Study Questions: A Nanobody on the Sensor Protein FixL

One tryptophan stands out in the patch of FixL where this binder sits: a broad aromatic surface with charged residues on either side. The target is sensor protein FixL, an oxygen-sensing kinase of nitrogen-fixing bacteria, and the chain used here may be one domain of it. Both the structures and the outcomes below are computed, not measured.

Target sequence: MASFDHEQLVAVIPDAVIVSGPDGRITFWNAAAERIFGFSAEEAIGQSLDLIIPERQRPAHWNGYEKTMQTGVTRYGTSLLKVPALHKDGSSLSIAFTVALMHDADGTISGIVAVVRDETERWQQDRELRRKLKELQAKVAE

Starting nanobody sequence: EVQLVESGGGLVQAGGSLRLSCVASGIIDDDYFMAWYRQPPGNERDWVATIFIGGTYYADSVKGRFTVSRDNAKNTLYLQMNSLEPEDTATYYCWDGYGEIWGQGTLVTVSS

Computed backbone of the complex, before any changes:
Amino acid sequence: MASFDHEQLVAVIPDAVIVSGPDGRITFWNAAAERIFGFSAEEAIGQSLDLIIPERQRPAHWNGYEKTMQTGVTRYGTSLLKVPALHKDGSSLSIAFTVALMHDADGTISGIVAVVRDETERWQQDRELRRKLKELQAKVAE
Amino acid sequence: EVQLVESGGGLVQAGGSLRLSCVASGIIDDDYFMAWYRQPPGNERDWVATIFIGGTYYADSVKGRFTVSRDNAKNTLYLQMNSLEPEDTATYYCWDGYGEIWGQGTLVTVSS
């Protein structure tokens, strides 16, 4: 039987796939990650996840990341997470993502994989709708 | 557009408790990424606690003593501070991560 091409699978997935090691440095960055965040794989690999994390989010992020590496478990399971993020051009993104732990052959944590969807447009549309609803409610109250 | 107003600060003796409130002018919900920071006199702003859809996180210096929570119906973020120490003396700020907006702050003074 022909073997399955896992490299192509990850390369064509339209959501970002990012892997980072125990030290929080990026070890994998697929084509969708390049499109969503604006950094090429060459620019991103070897860099800290701070590359895409707004400065004021970093304390909470690293607090959680370090605890996960120490305990070998994530608090999130398969839950969908949502946070702001940074594009290379400095603009804000709104992202939704899930995480999973990766292990070496001996069972030691080798890193975290994140599957990330860009929800910036949906988030902006939601804000627009909420603003419009507020305007209509104000008119009814007149 | 969105504004944040902190309240609930004051003078309290060591070992005491306070609850800070942060009222947002707009609608907030579980999708919002919000945090408390504090600025001790003569120092930089330090991270205290964060709340978002994935849960809560705390600085080591406040873990077990402080609890962050949110009441989306009231558009309000809370910080419950227990077992206060003189080192907790600071101006406390609410922060909205999507708008990158700070409140004006509320002063907490913990006396020995």

Residues are numbered sequentially along each chain, so antibody numbering schemes do not apply. The tryptophan is the target's Trp123. Near it lie a greasy strand segment (Val83, Pro84), a basic group (Lys82, Arg122, Arg127, Arg130) and two acids (Glu119, Asp126). A helix carrying Ala60, Asn63 and Gly64 lies beside Arg75 and Tyr76. In the starting model, the binder's Tyr98 packs on Trp123, Val83 and Pro84, its Phe33 on Val83, Pro84 and Gln57, and its Tyr57 on the helix, while its Asp31 pairs with Lys82. Each design below edits the baseline, meaning the best design so far, and its edits are kept only if it becomes the new baseline.

1. Would you be able to say whether Tyr98Phe, in CDR3, damages the interface between this binder and the target?

Result: No, it likely benefits binding, and Phe98 joins the baseline. The ring packs on the target's Val83, Pro84, Ser94 and Trp123 both before and after, so those contacts do not explain the gain. Elsewhere, the binder's Asp31 adds a salt bridge with Arg122, which may help.

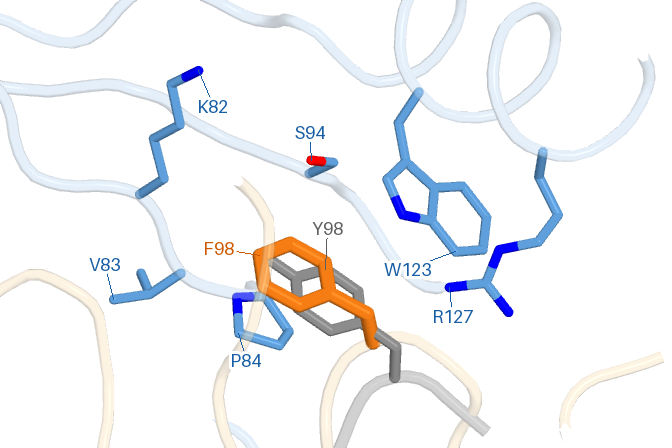
Tyr98Phe beside the target's Val83, Pro84, Ser94 and Trp123, with the old side chain gray, the new one orange and the target's residues blue. In every panel, a dashed line is a polar contact in that particular model; the text follows the consensus of the predictions, so the two can differ.

2. Do Ile27Tyr and Ile28Glu in CDR1, with Gly54Met and Thr56Gln in CDR2, strengthen or weaken the complex with the target?

Result: They weaken it greatly, by prediction, and the baseline stays. Ile28 had packed on the target's Asp126, Arg127 and Arg130, and Thr56 had a backbone hydrogen bond to Arg75; Ile27 and Gly54 touched the target only lightly. The edited design has no reliable predicted placement. Glu28 might be repelled by Asp126, but four edits came together and none can be singled out.

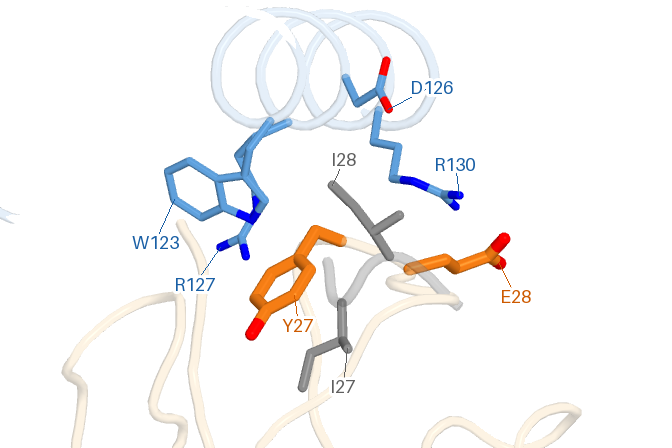
Ile27Tyr and Ile28Glu laid onto the earlier design's pose, near the target's Trp123, Asp126, Arg127 and Arg130.

3. Compared with the baseline, has the Asp31Ser version, edited in CDR1, improved binding to the target?

Result: No, predicted binding has declined sharply, and Asp31 stays. It had formed salt bridges with the target's Lys82 and Arg122 and packed on Trp123, despite the nearby acids Glu119 and Asp126. With Ser31 the model no longer settles on a dependable pose. This edit stands alone, so the likely reason is clear: serine is smaller and has no charge to offer the two basic residues.

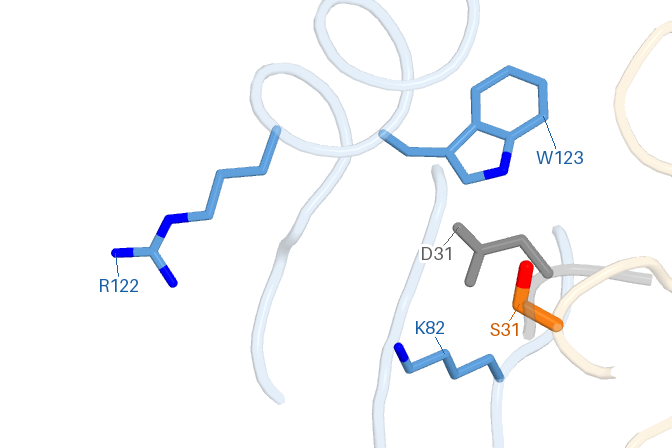
Asp31Ser near the target's Lys82, Arg122 and Trp123.

4. Do Asp31Glu in CDR1 and Tyr57Glu in CDR2 together damage the interface?

Result: Yes, binding likely suffers, and neither edit is kept. Glu31 retains the salt bridges with the target's Lys82 and Arg122 but loses the packing on Trp123. Tyr57 had packed on Ala60, Asn63, Gly64 and Arg75; Glu57 packs only on Ala60, though it gains a salt bridge with Arg75 and keeps a hydrogen bond to Tyr76. Perhaps the new charge pair does not repay the lost packing here.

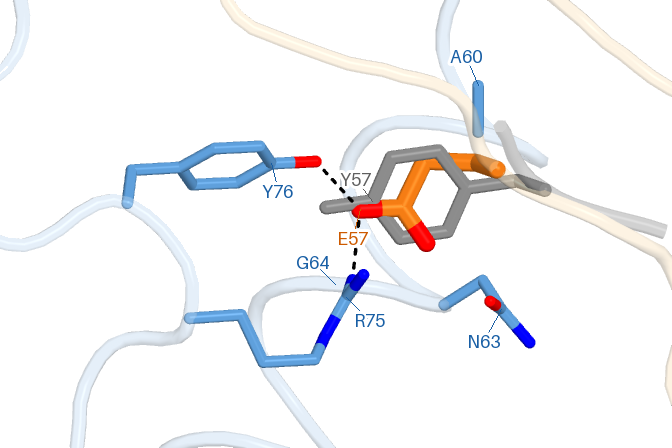
Tyr57Glu near the target's Ala60, Asn63, Gly64, Arg75 and Tyr76.

5. Do Asp31Gln in CDR1 and Tyr58Gln in CDR2 strengthen or weaken the complex?

Result: They weaken it greatly, by prediction, so both are dropped. Gln31 makes hydrogen bonds to the target's Lys82 and to the backbone of Leu80, but the salt bridges with Lys82 and Arg122 are gone. Gln58 gains a backbone hydrogen bond to Asn63. The whole pose shifts, and the binder's Phe33 leaves Gln57 and Pro84. Losing the negative charge at 31 is a plausible cause, though Tyr58Gln may contribute.

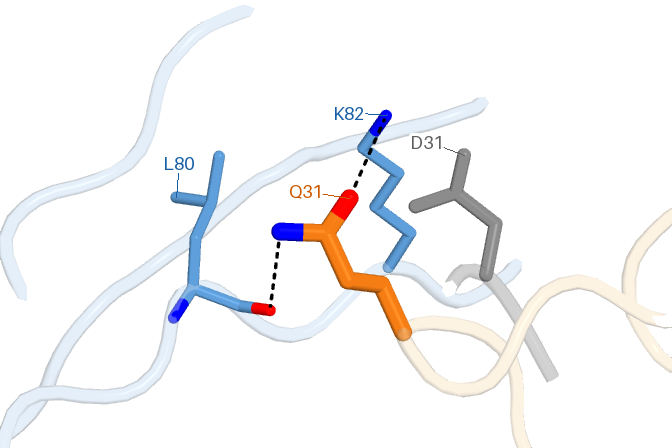
Asp31Gln near the target's Leu80 and Lys82, with the old binder laid onto the new pose.

6. Against the baseline, do Tyr32Thr and Phe33Ser in CDR1, Tyr57Arg in CDR2 and Phe98Tyr in CDR3 give improved binding?

Result: No, predicted binding has declined by a large margin, and the baseline is unchanged. Ser33 only grazes the target's Gln57, Val83 and Pro84, where Phe33 had packed firmly. Arg57 keeps only Gly64, and Thr32 has no lasting contact. Tyr98 still packs on Pro84 and Trp123 and gains a hydrogen bond to Ser94. The shrunken side chain at 33 probably costs greasy contact, but the edits cannot be separated.

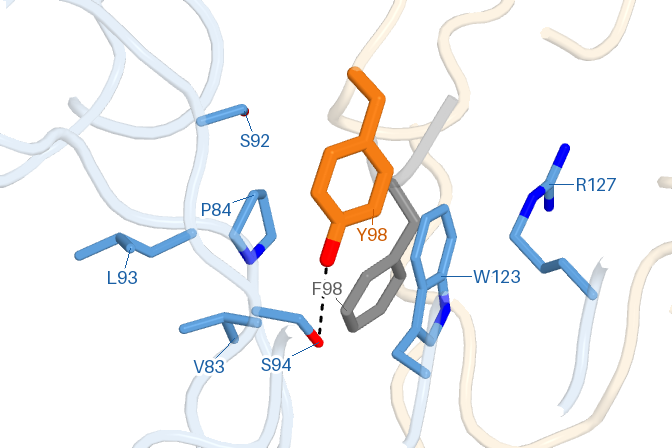
Phe98Tyr near the target's Val83, Pro84, Ser92, Leu93, Ser94, Trp123 and Arg127.

7. Would you expect Asp31Glu and Phe33Tyr in CDR1, with Ile53Phe and Tyr57Glu in CDR2, to damage the interface?

Result: No, they likely benefit binding, and all four edits enter the baseline. Glu31 keeps its salt bridges with the target's Lys82 and Arg122. Tyr33 packs on Gln57, Val83 and Pro84 as Phe33 did. Phe53 packs on Leu80 and Lys82, where Ile53 had packed on Leu81. Glu57 pairs with Arg75 and hydrogen-bonds to Asn63 and Tyr76. The edits at 31 and 57 fared worse without the other two, so the larger ring at 53 may help, though its share is not isolated from Phe33Tyr.

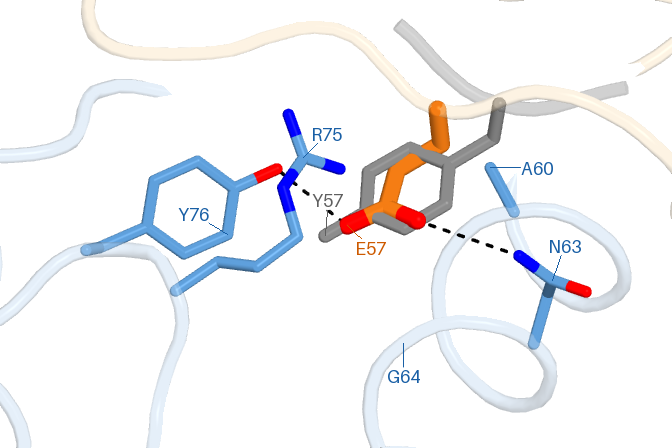
Tyr57Glu near the target's Ala60, Asn63, Gly64, Arg75 and Tyr76.

8. Do Glu57Tyr in CDR2 and Phe98Ser in CDR3 strengthen or weaken the complex?

Result: They weaken it greatly, by prediction, and the baseline keeps Glu57 and Phe98. Glu57 had its salt bridge with the target's Arg75, and Phe98 had packed on Pro84 and Trp123. No trustworthy pose emerges for the pair. Serine is too small to replace an aromatic ring against Trp123, which may be the main loss, but the edit at 57 was made at the same time.

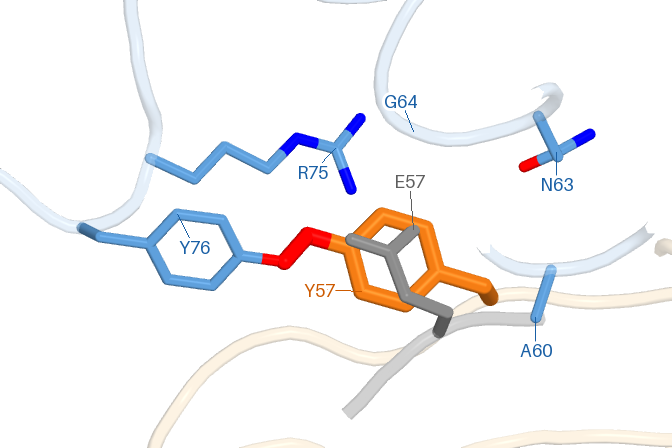
Glu57Tyr near the target's Ala60, Asn63, Gly64, Arg75 and Tyr76.

9. When compared with the baseline, has the Gly99Glu version, edited in CDR3, improved binding?

Result: No, predicted binding is on a par, and the baseline keeps Gly99. The backbone hydrogen bonds from the binder's Gly99 and Glu100 to the target's Arg56 are lost, and Glu99 finds no lasting partner. Meanwhile Phe53 gains packing on Leu81 and Phe98 on Ser94. These small gains and losses may roughly cancel.

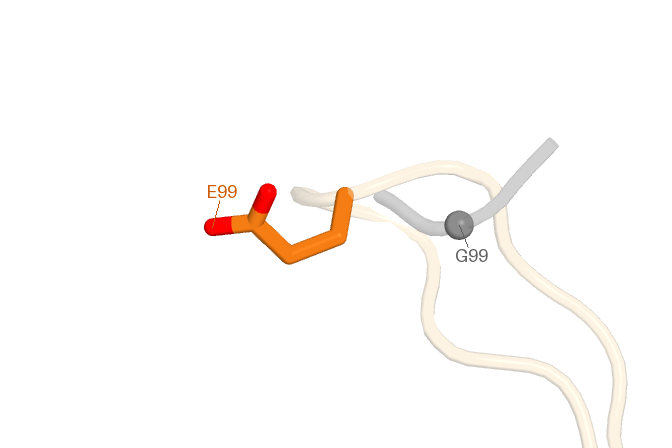
Gly99Glu, with no target residue close enough to be drawn.

10. Do Tyr32His and Tyr33Arg, both in CDR1, damage the interface?

Result: Yes, binding likely suffers badly, and both tyrosines remain. Tyr32 had packed on the target's Trp123 and Arg127, and Tyr33 on Gln57, Val83 and Pro84. The edited binder has no well-defined predicted position. A charged arginine is probably a poor match for Val83 and Pro84, though the histidine's part is unknown.

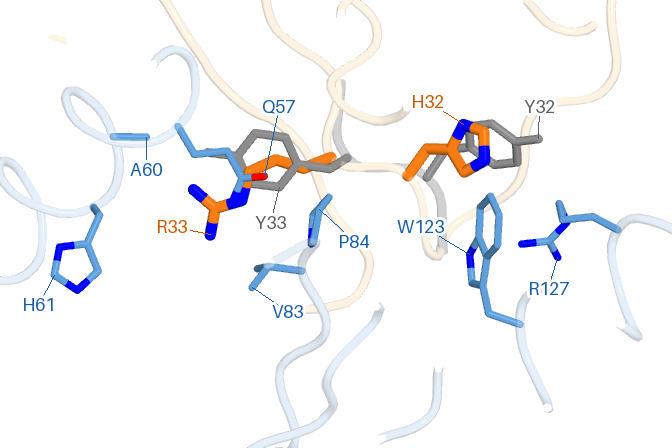
Tyr32His and Tyr33Arg laid onto the earlier design's pose, near the target's Gln57, Val83, Pro84, Trp123 and Arg127.

11. Do Asp29Glu and Tyr33Met in CDR1, Tyr58Gln in CDR2 and Phe98Tyr in CDR3 strengthen or weaken the complex?

Result: They weaken it, by prediction, and none is carried forward. Glu29 still packs on the target's Arg130 but loses Asp29's salt bridges with Arg127 and Arg130. Met33 keeps the packing on Gln57, Val83 and Pro84, and position 58 moves its backbone hydrogen bond from Asn63 to Lys67. Tyr98 gains packing on Ser94 and a hydrogen bond to it. The lost charge pairs at 29 are one possible cause among four edits.

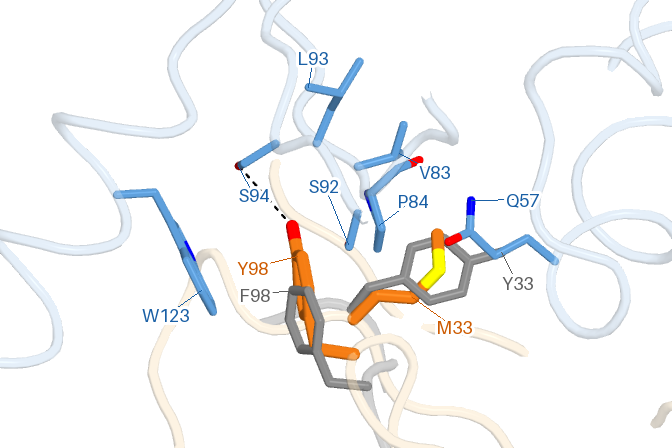
Tyr33Met and Phe98Tyr near the target's Gln57, Val83, Pro84, Ser94 and Trp123.

12. Set against the baseline, has the version with Gly26Tyr in CDR1 and Phe98Tyr in CDR3 improved binding?

Result: Yes, predicted binding has improved, and both edits join the baseline. Tyr98 keeps its packing on the target's Pro84 and Trp123, adds Ser94, and forms hydrogen bonds to Ser94 and to the backbone of Val83. Tyr26 makes no lasting contact. Tyrosine's polar hydroxyl, absent from phenylalanine, probably helps in this setting, but Gly26Tyr could matter too.

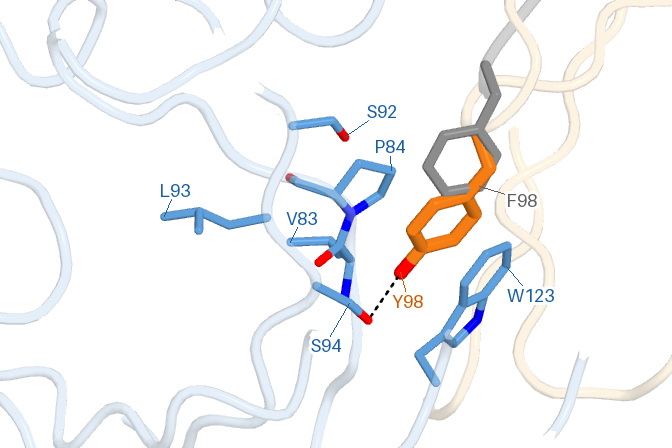
Phe98Tyr near the target's Val83, Pro84, Ser92, Leu93, Ser94 and Trp123.

13. Would Ile27Pro, Tyr32Phe and Tyr33Leu in CDR1, with Glu57Lys in CDR2, damage the interface?

Result: Yes, binding likely suffers severely, and the baseline stands. Ile27 had packed on the target's Arg130, Leu133 and Lys134, Tyr32 on Trp123 and Arg127, and Tyr33 on Gln57, Val83 and Pro84. Glu57 had paired with Arg75. The model offers no dependable pose for the edited design. Lys57 would put a positive charge where a negative one met Arg75, a likely handicap, but not one isolated here.

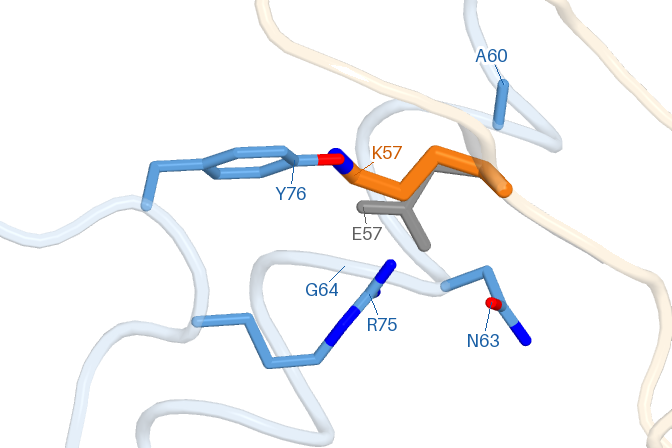
Glu57Lys laid onto the earlier design's pose, near the target's Ala60, Asn63, Gly64, Arg75 and Tyr76.

14. Do Tyr32Asn in CDR1 and Glu57Ile in CDR2 strengthen or weaken the complex?

Result: They do neither, by prediction, and the baseline keeps Tyr32 and Glu57. Asn32 loses the packing on the target's Trp123 and only brushes Arg127. Ile57 gives up the salt bridge with Arg75 and the hydrogen bond to Tyr76, but packs on Ala60 and Asn63. The contacts alone do not explain why so many losses leave the prediction level.

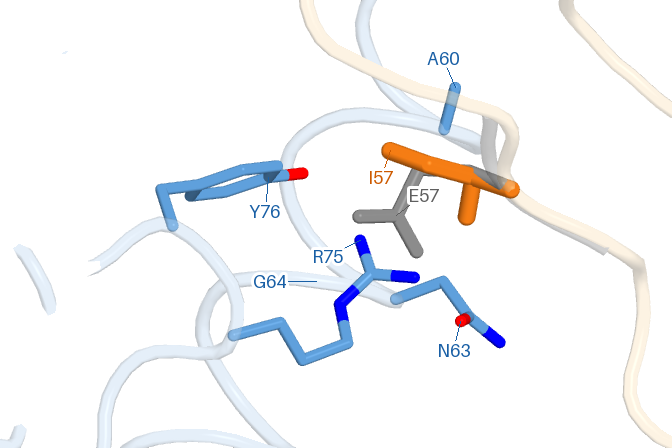
Glu57Ile near the target's Ala60, Asn63, Gly64, Arg75 and Tyr76.

15. Beside the baseline, does the version with Tyr26Phe and Tyr33Leu in CDR1, Tyr58Phe in CDR2 and Tyr98Lys in CDR3 show improved binding?

Result: No, predicted binding has declined sharply, and the edits are dropped. Tyr98 had packed on the target's Pro84, Ser94 and Trp123 with two hydrogen bonds, and Tyr33 on Gln57, Val83 and Pro84. Tyr26 and Tyr58 had contributed little contact. The edited design has no convincing pose. Lysine lacks the aromatic ring that position 98 had offered Trp123, a probable but unisolated cause.

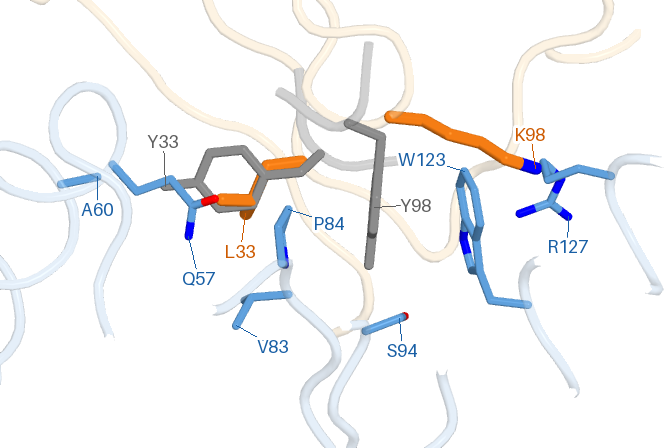
Tyr33Leu and Tyr98Lys laid onto the earlier design's pose, near the target's Gln57, Val83, Pro84, Ser94 and Trp123.

The overall best is the design from question 12, predicted to bind far better than the start. It differs from the start by Gly26Tyr, Asp31Glu, Phe33Tyr, Ile53Phe and Tyr57Glu; position 98 is tyrosine again.

Final nanobody sequence: EVQLVESGGGLVQAGGSLRLSCVASYIIDDEYYMAWYRQPPGNERDWVATIFFGGTEYADSVKGRFTVSRDNAKNTLYLQMNSLEPEDTATYYCWDGYGEIWGQGTLVTVSS

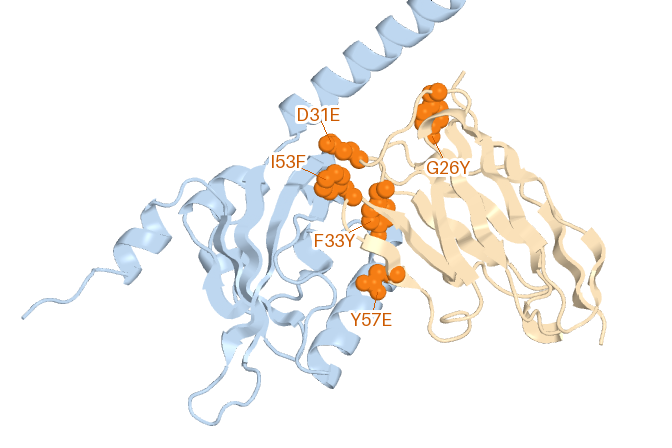
The whole final complex, with the target pale blue, the binder pale orange and the side chains that differ from the start shown as orange spheres.

What does this target want from a binder? The predictions favor an acid at position 31, facing Lys82 and Arg122. Aspartate and glutamate both serve, while serine alone is enough to lose the pose. They favor an aromatic ring at 98 against Trp123 and Pro84. Phenylalanine and tyrosine each appear in improved designs, so the better choice seems to depend on the surroundings; serine and lysine appear only in much weaker ones. At 33, phenylalanine or tyrosine suits Val83 and Pro84, and every design with serine, arginine, leucine or methionine there fared worse, always alongside other edits.

Position 57 is more forgiving: tyrosine, glutamate and isoleucine all appear in designs at or near the best of their moment, but arginine and lysine, close to Arg75, appear only in poor ones. A phenylalanine at 53 and an aspartate at 29 look worth keeping, with less certainty. Position 32 may not need its tyrosine, since asparagine held level when paired with Ile57. The binder's Trp47 and Trp95, packed on the target's helix, were never varied, so their importance remains open. Above all, the predictions advise against removing the acid at 31, or trading the rings at 33 and 98 for small or charged side chains.